Fitting a nanobody to the DUF4160 domain-containing protein from Neisseriaceae

This site posed a mixed chemical problem. Its loops offered greasy phenylalanines and methionines beside polar residues, while the neighbouring strands carried positively charged lysines. A binder had to cover the hydrophobic surface without leaving charges or backbone groups stranded away from water. All structures and outcomes here were computed, with the binding verdicts drawn from scoring predicted interfaces and none from measurement.

The target sequence: MPTISHFYGILIQMFFNDHAPAHFHVKYGEFKAVVDIQTLEVSQGKLPRRALALVREWAQTHRAELLEDWELCRQMQHPKPIQPLE

The starting nanobody (VHH): EVQLVESGGGLVQAGGSLRLSCAASGSLAGIEQAGWYRQAPGKQRVVVASIFKDGSTGYSNSVKGRFTISRDNAKNTVYLQMNSLKPEDTAVYYCWLDDEDFDDYWGQGTQVTVSS

Numbering runs sequentially along each chain and follows no antibody scheme. At the start, the binder's CDR1 lay against target Phe15 and Phe16. Its framework residues Tyr37 and Val47, along with Trp96 at the base of CDR3, bordered target Phe16, and CDR2 reached target Phe15, Asn17, Asp18, His19 and Met76. The rest of CDR3 met target Met1, Phe15, His25, Lys27 and Lys32. Each variant was built on the running best and compared with it.

Ser50Ala, in CDR2, ranked worse. Alanine still touched target Met76, as serine had, but binder Phe52 traded target Phe15 and Asp18 for Phe16, and binder Asp54 lost its hydrogen bond to target His19. The serine hydroxyl may have helped hold the loop in position.

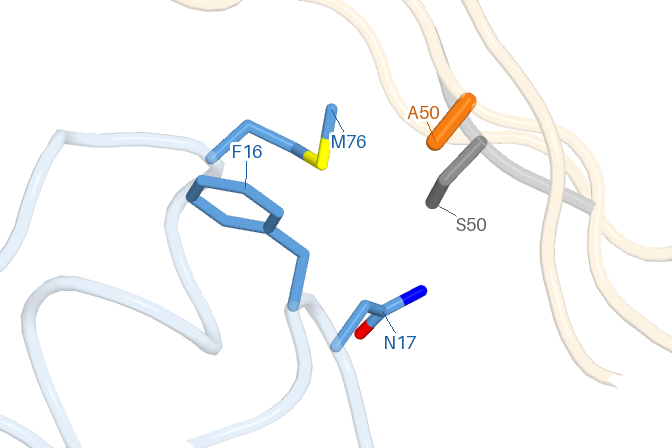
Ser50Ala near target Phe16, Asn17 and Met76, with the old side chain gray, the new one orange and target residues blue. Throughout, dashed lines are the polar contacts of just the one model drawn; the text counts only contacts that most of the models share.

With Phe52Tyr, also in CDR2, the modelled interaction got weaker. Phenylalanine had rested against target Phe15, Asn17 and Asp18. Tyrosine formed hydrogen bonds to the target's Phe16 backbone and to Asp18, but left Phe15. The new bonds apparently did not repay the lost aromatic contact and the cost of taking a hydroxyl out of water.

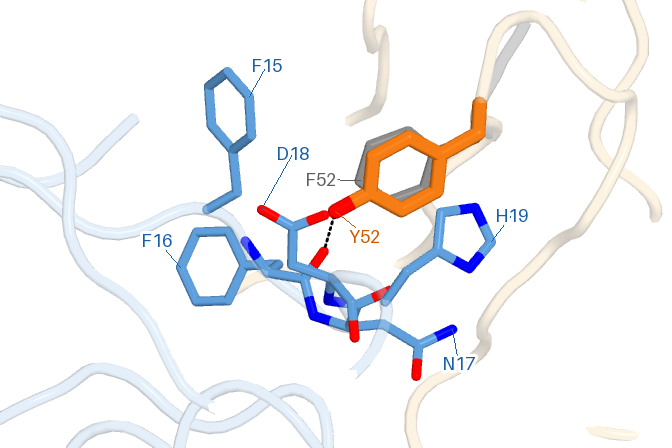
Phe52Tyr beside the target loop from Phe15 to His19.

Asp54Glu ranked about the same. The longer CDR2 acid lost the hydrogen bond to target His19 and found no lasting replacement, suggesting that this bond contributed little. The starting design remained the running best.

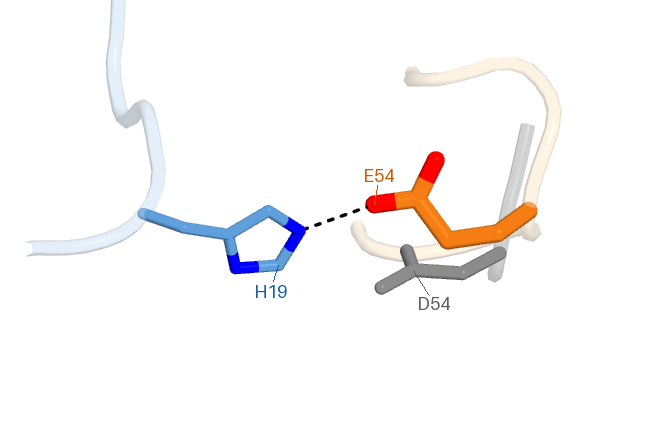
Asp54Glu and target His19.

Tyr59Val made no real difference to the ranking. Both side chains only grazed target Met76, so this CDR2 position seemed peripheral.

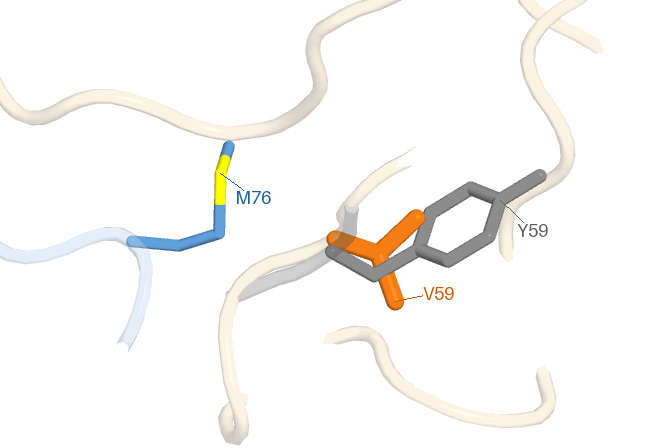
Tyr59Val and target Met76.

Ser50Tyr + Phe52Val underperformed in silico. The nanobody adopted a different pose, with Tyr50 against target Phe16 instead of Met76. Val52 only brushed target Met1, giving up phenylalanine's contacts along the loop. Moving the aromatic ring within CDR2 did not preserve the fit, though neither change could be blamed alone.

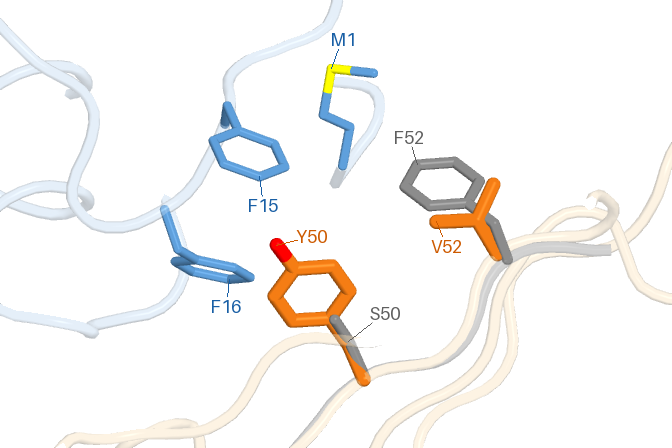
Ser50Tyr + Phe52Val with target Met1, Phe15 and Phe16, the old binder laid onto the new pose.

Asp98Val, in CDR3, was expected to be a stronger binder. Aspartate had sat against target Met1 and Phe15 while hydrogen bonding to the Met1 backbone. Valine kept both contacts, and binder Asp104 took over the bond to that backbone. A small hydrophobic group probably suited these greasy neighbours better than a partly buried charge. This became the running best.

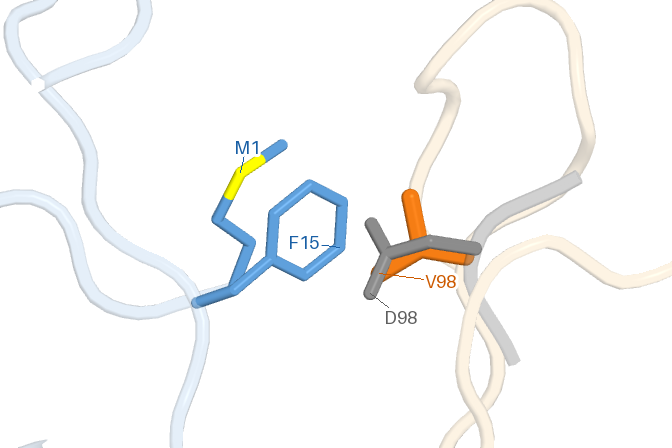
Asp98Val with target Met1 and Phe15.

Gln33Phe ranked far worse. In CDR1, glutamine had both leaned on target Phe15 and hydrogen bonded to the backbone of target Phe16. With phenylalanine, which has no side-chain group for that bond, the complex could not be placed reliably.

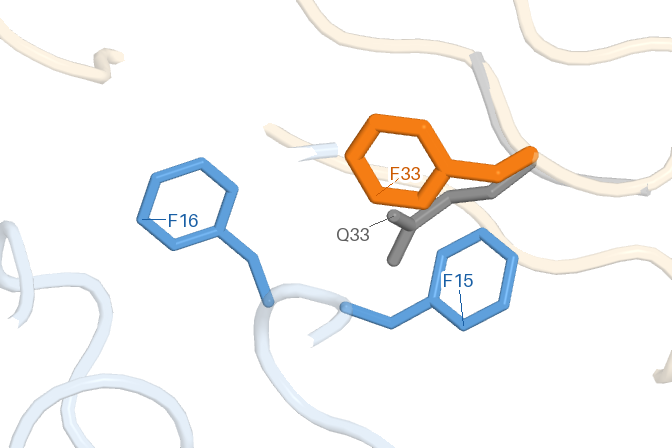
Gln33Phe near target Phe15 and Phe16, the variant laid onto the earlier design's pose.

Gln33Tyr was far inferior by the score, again without a trustworthy binding arrangement. Adding a hydroxyl to the ring did not substitute for glutamine. The two results suggested a need for a slim, flexible side chain that could reach the target backbone.

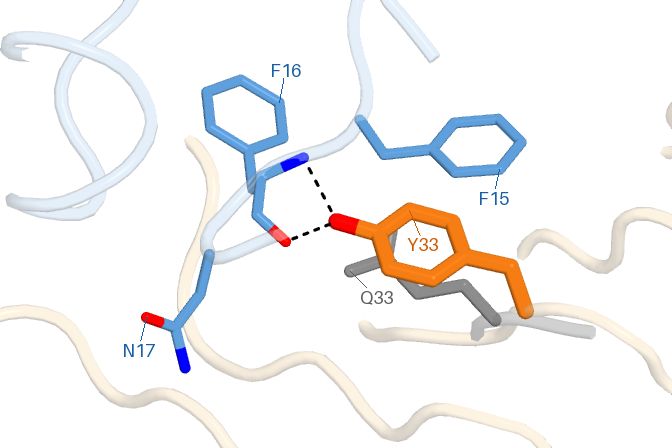
Gln33Tyr with target Phe15, Phe16 and Asn17.

Gly58Asn was expected to be a much weaker binder. The CDR2 glycine had been in only faint contact with target Asn17 and Met76, yet the variant gave no dependable pose. There may have been little room for a side chain, or the backbone may have needed glycine's freedom.

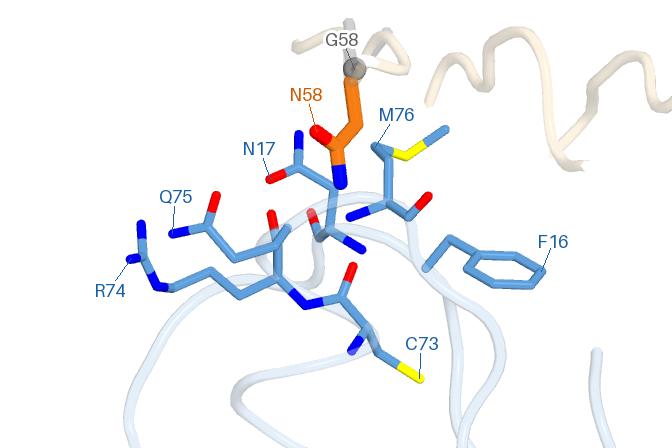
Gly58Asn near target Phe16, Asn17 and Met76, the variant laid onto the earlier design's pose.

Glu32Asp made the modelled interaction much weaker. This CDR1 change kept the charge but removed a methylene, and the side chain that had lain against target Phe15 now scarcely reached it. Binder Asp104 also lost its bond to the target's Met1 backbone. Glutamate's length, and the carbon stem it offered the ring, probably mattered.

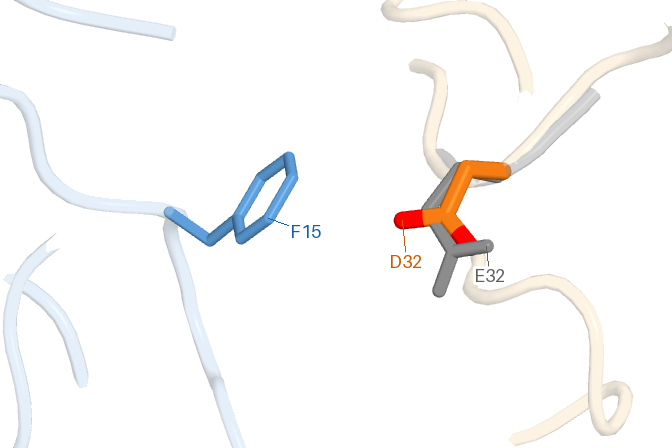
Glu32Asp and target Phe15.

Phe102Trp, in CDR3, outperformed the running best in silico. Phenylalanine had contacted target Met1, Phe15, His25 and Lys32. Tryptophan retained these, extended to target Ala33 and Val34, and made a backbone hydrogen bond to target Lys27. Nearby, binder Glu100 gained a backbone hydrogen bond to target Lys32, while binder Asp101 exchanged its own backbone bond to that lysine for a salt bridge. The larger ring seemed to fill the surface over the strands more completely, and it was carried forward with Val98.

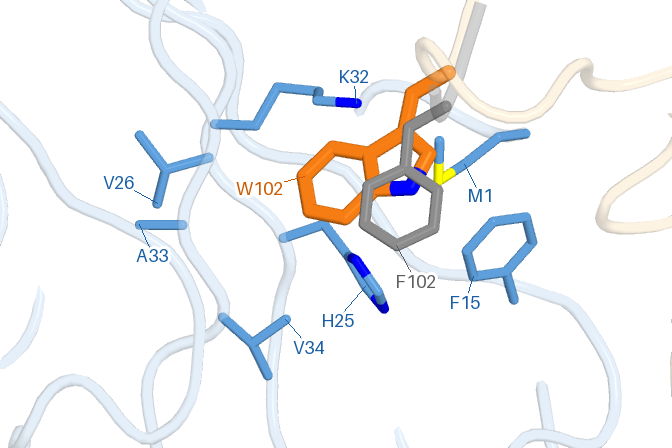
Phe102Trp among target Met1, Phe15, His25, Lys32, Ala33 and Val34.

Asp101Pro ranked far worse. Proline merely rested against target Lys32, losing aspartate's salt bridge there and its backbone hydrogen bond to target Lys27. Binder Glu100 lost its bond to target Lys32 too. Proline restricts the backbone and lacks an amide hydrogen, so it may have distorted this stretch of CDR3.

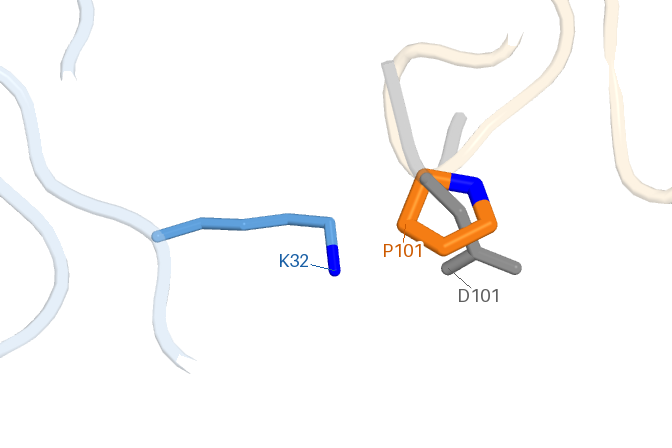
Asp101Pro and target Lys32.

Gly58Ser underperformed by a wide margin in silico. Serine made closer contact with target Asn17 and Met76 and hydrogen bonded to Asn17. However, binder Ser50 left target Met76, and the backbone bonds from binder Thr57 to target Asn17 and binder Trp102 to target Lys27 disappeared. As with asparagine, adding a side chain here appeared to disturb the wider fit.

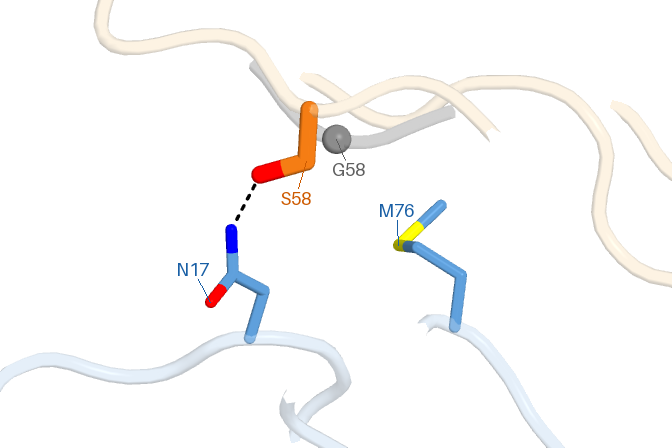
Gly58Ser with target Asn17 and Met76.

Ser56Thr left the ranking essentially unchanged. Threonine, with its extra methyl, turned a glancing CDR2 contact with target His19 into a fuller one, but without evident benefit.

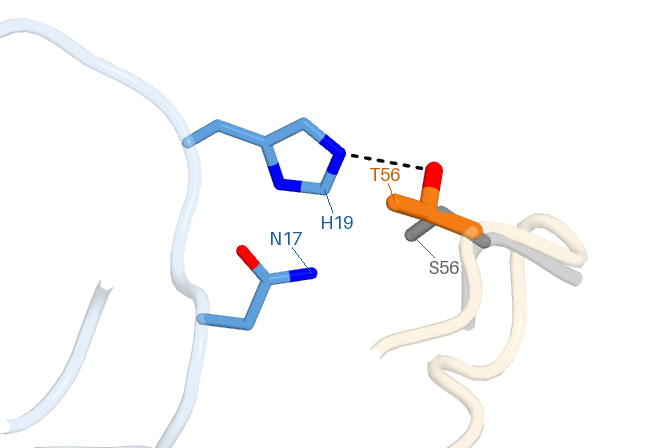
Ser56Thr near target Asn17 and His19.

Asp101Gly came out about level by the score. Glycine gave up the salt bridge to target Lys32 and the backbone bond to target Lys27, hardly touching either. Those interactions therefore looked dispensable, which pointed to backbone restriction as the likelier problem with proline.

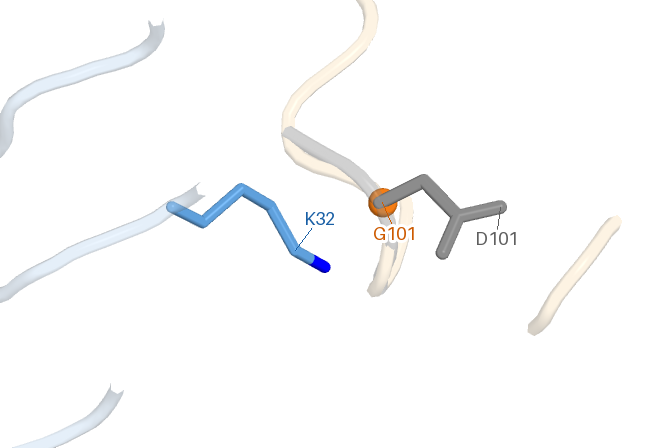
Asp101Gly and target Lys32.

Asp103Glu performed much like the running best in silico. Either CDR3 acid formed a salt bridge with target Lys27, whose flexible side chain could presumably accommodate both lengths. Binder Phe52 lost contact with target Asn17 at no clear cost. Like the other neutral changes, this one was not kept.

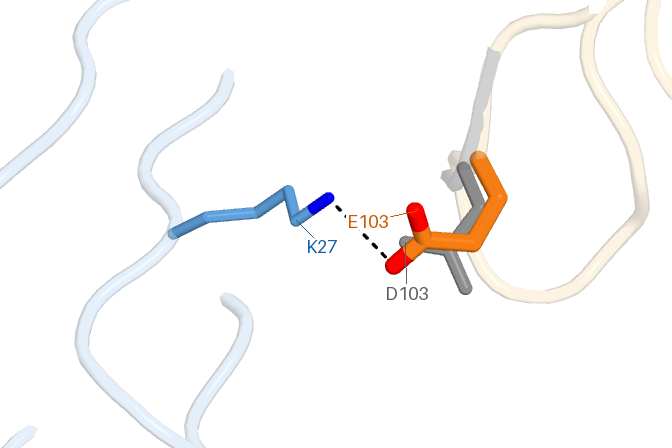
Asp103Glu and target Lys27.

Ala34Leu + Asp101Asn was superior by the score and became the running best. Neither alanine nor leucine at CDR1 position 34 had a persistent target contact. Asn101 kept the backbone hydrogen bond to target Lys27 and dropped the salt bridge to target Lys32. The contacts did not explain the gain. Leucine might have improved the nanobody's internal packing, but neither change was tried alone.

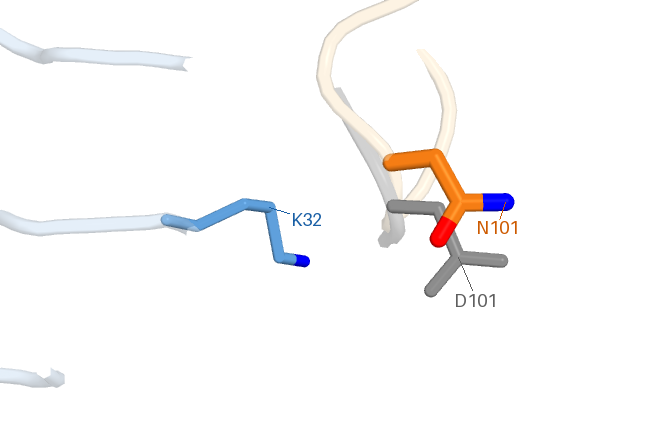
The Asp101Asn change and target Lys32.

Ser50Met ranked far worse. Methionine kept serine's contact with target Met76 and added Phe16, but binder Phe52 lost target Phe15 and Asp18, and binder Thr57 lost its backbone bond to target Asn17. As with alanine, replacing serine seemed to unsettle CDR2.

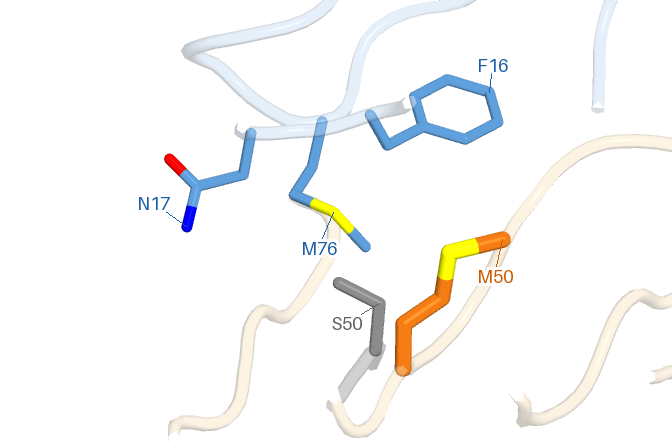
Ser50Met with target Phe16, Asn17 and Met76.

With Val98Tyr + Asn101Asp, the modelled interaction became far weaker. Tyr98 kept valine's contacts with target Met1 and Phe15 and added a hydrogen bond to the Met1 backbone. Asp101 regained the salt bridge to target Lys32 in place of the backbone bond to target Lys27. Since aspartate had been tolerated earlier, tyrosine's bulk was a plausible culprit, although this pair could not establish that.

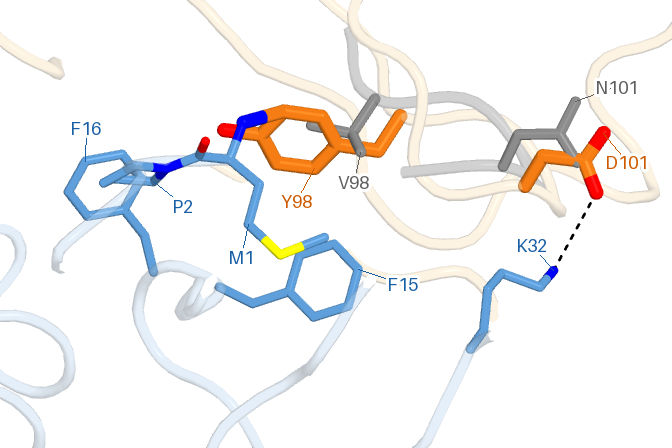
Val98Tyr + Asn101Asp with target Met1, Phe15 and Lys32.

The best design overall carried Ala34Leu + Asp98Val + Asp101Asn + Phe102Trp. It ranked far better than the start, and its interface was predicted with confidence.

Its sequence: EVQLVESGGGLVQAGGSLRLSCAASGSLAGIEQLGWYRQAPGKQRVVVASIFKDGSTGYSNSVKGRFTISRDNAKNTVYLQMNSLKPEDTAVYYCWLVDENWDDYWGQGTQVTVSS

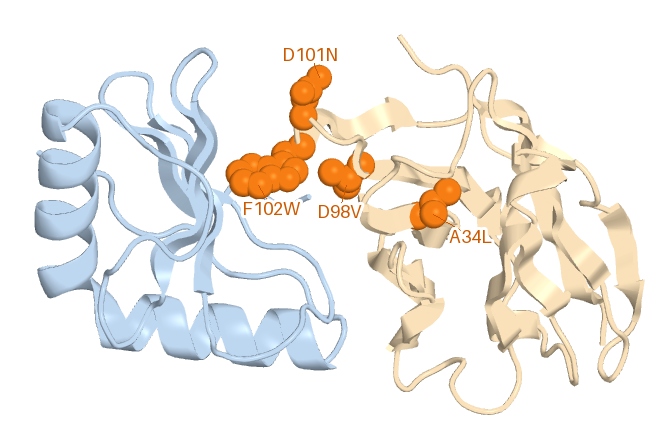
The final complex, with the target pale blue, the binder pale orange and side chains that differ from the start as orange spheres.

For this target, the predictions favored a close-fitting cover over Met1, Phe15 and Phe16. On the binder, that meant compact, hydrophobic Val98, a broad Trp102 ring reaching the target's strands, and plain aromatic Phe52. Glu32 supplied reach to target Phe15 and Gln33 a hydrogen bond to the Phe16 backbone, with framework Tyr37 and Val47 also enclosing that residue. CDR2 did best with Ser50 and Gly58 intact. Either acid served at binder position 103 opposite target Lys27, position 101 needed no charge, and positions 54, 56 and 59 tolerated the changes tried. Leu34 and Asn101 were favored as a pair. The predictions argued against rings at 33, a shorter acid at 32, a side chain at 58, proline at 101 and possibly bulk at 98, and against adding a hydrogen bond at the expense of the surrounding fit.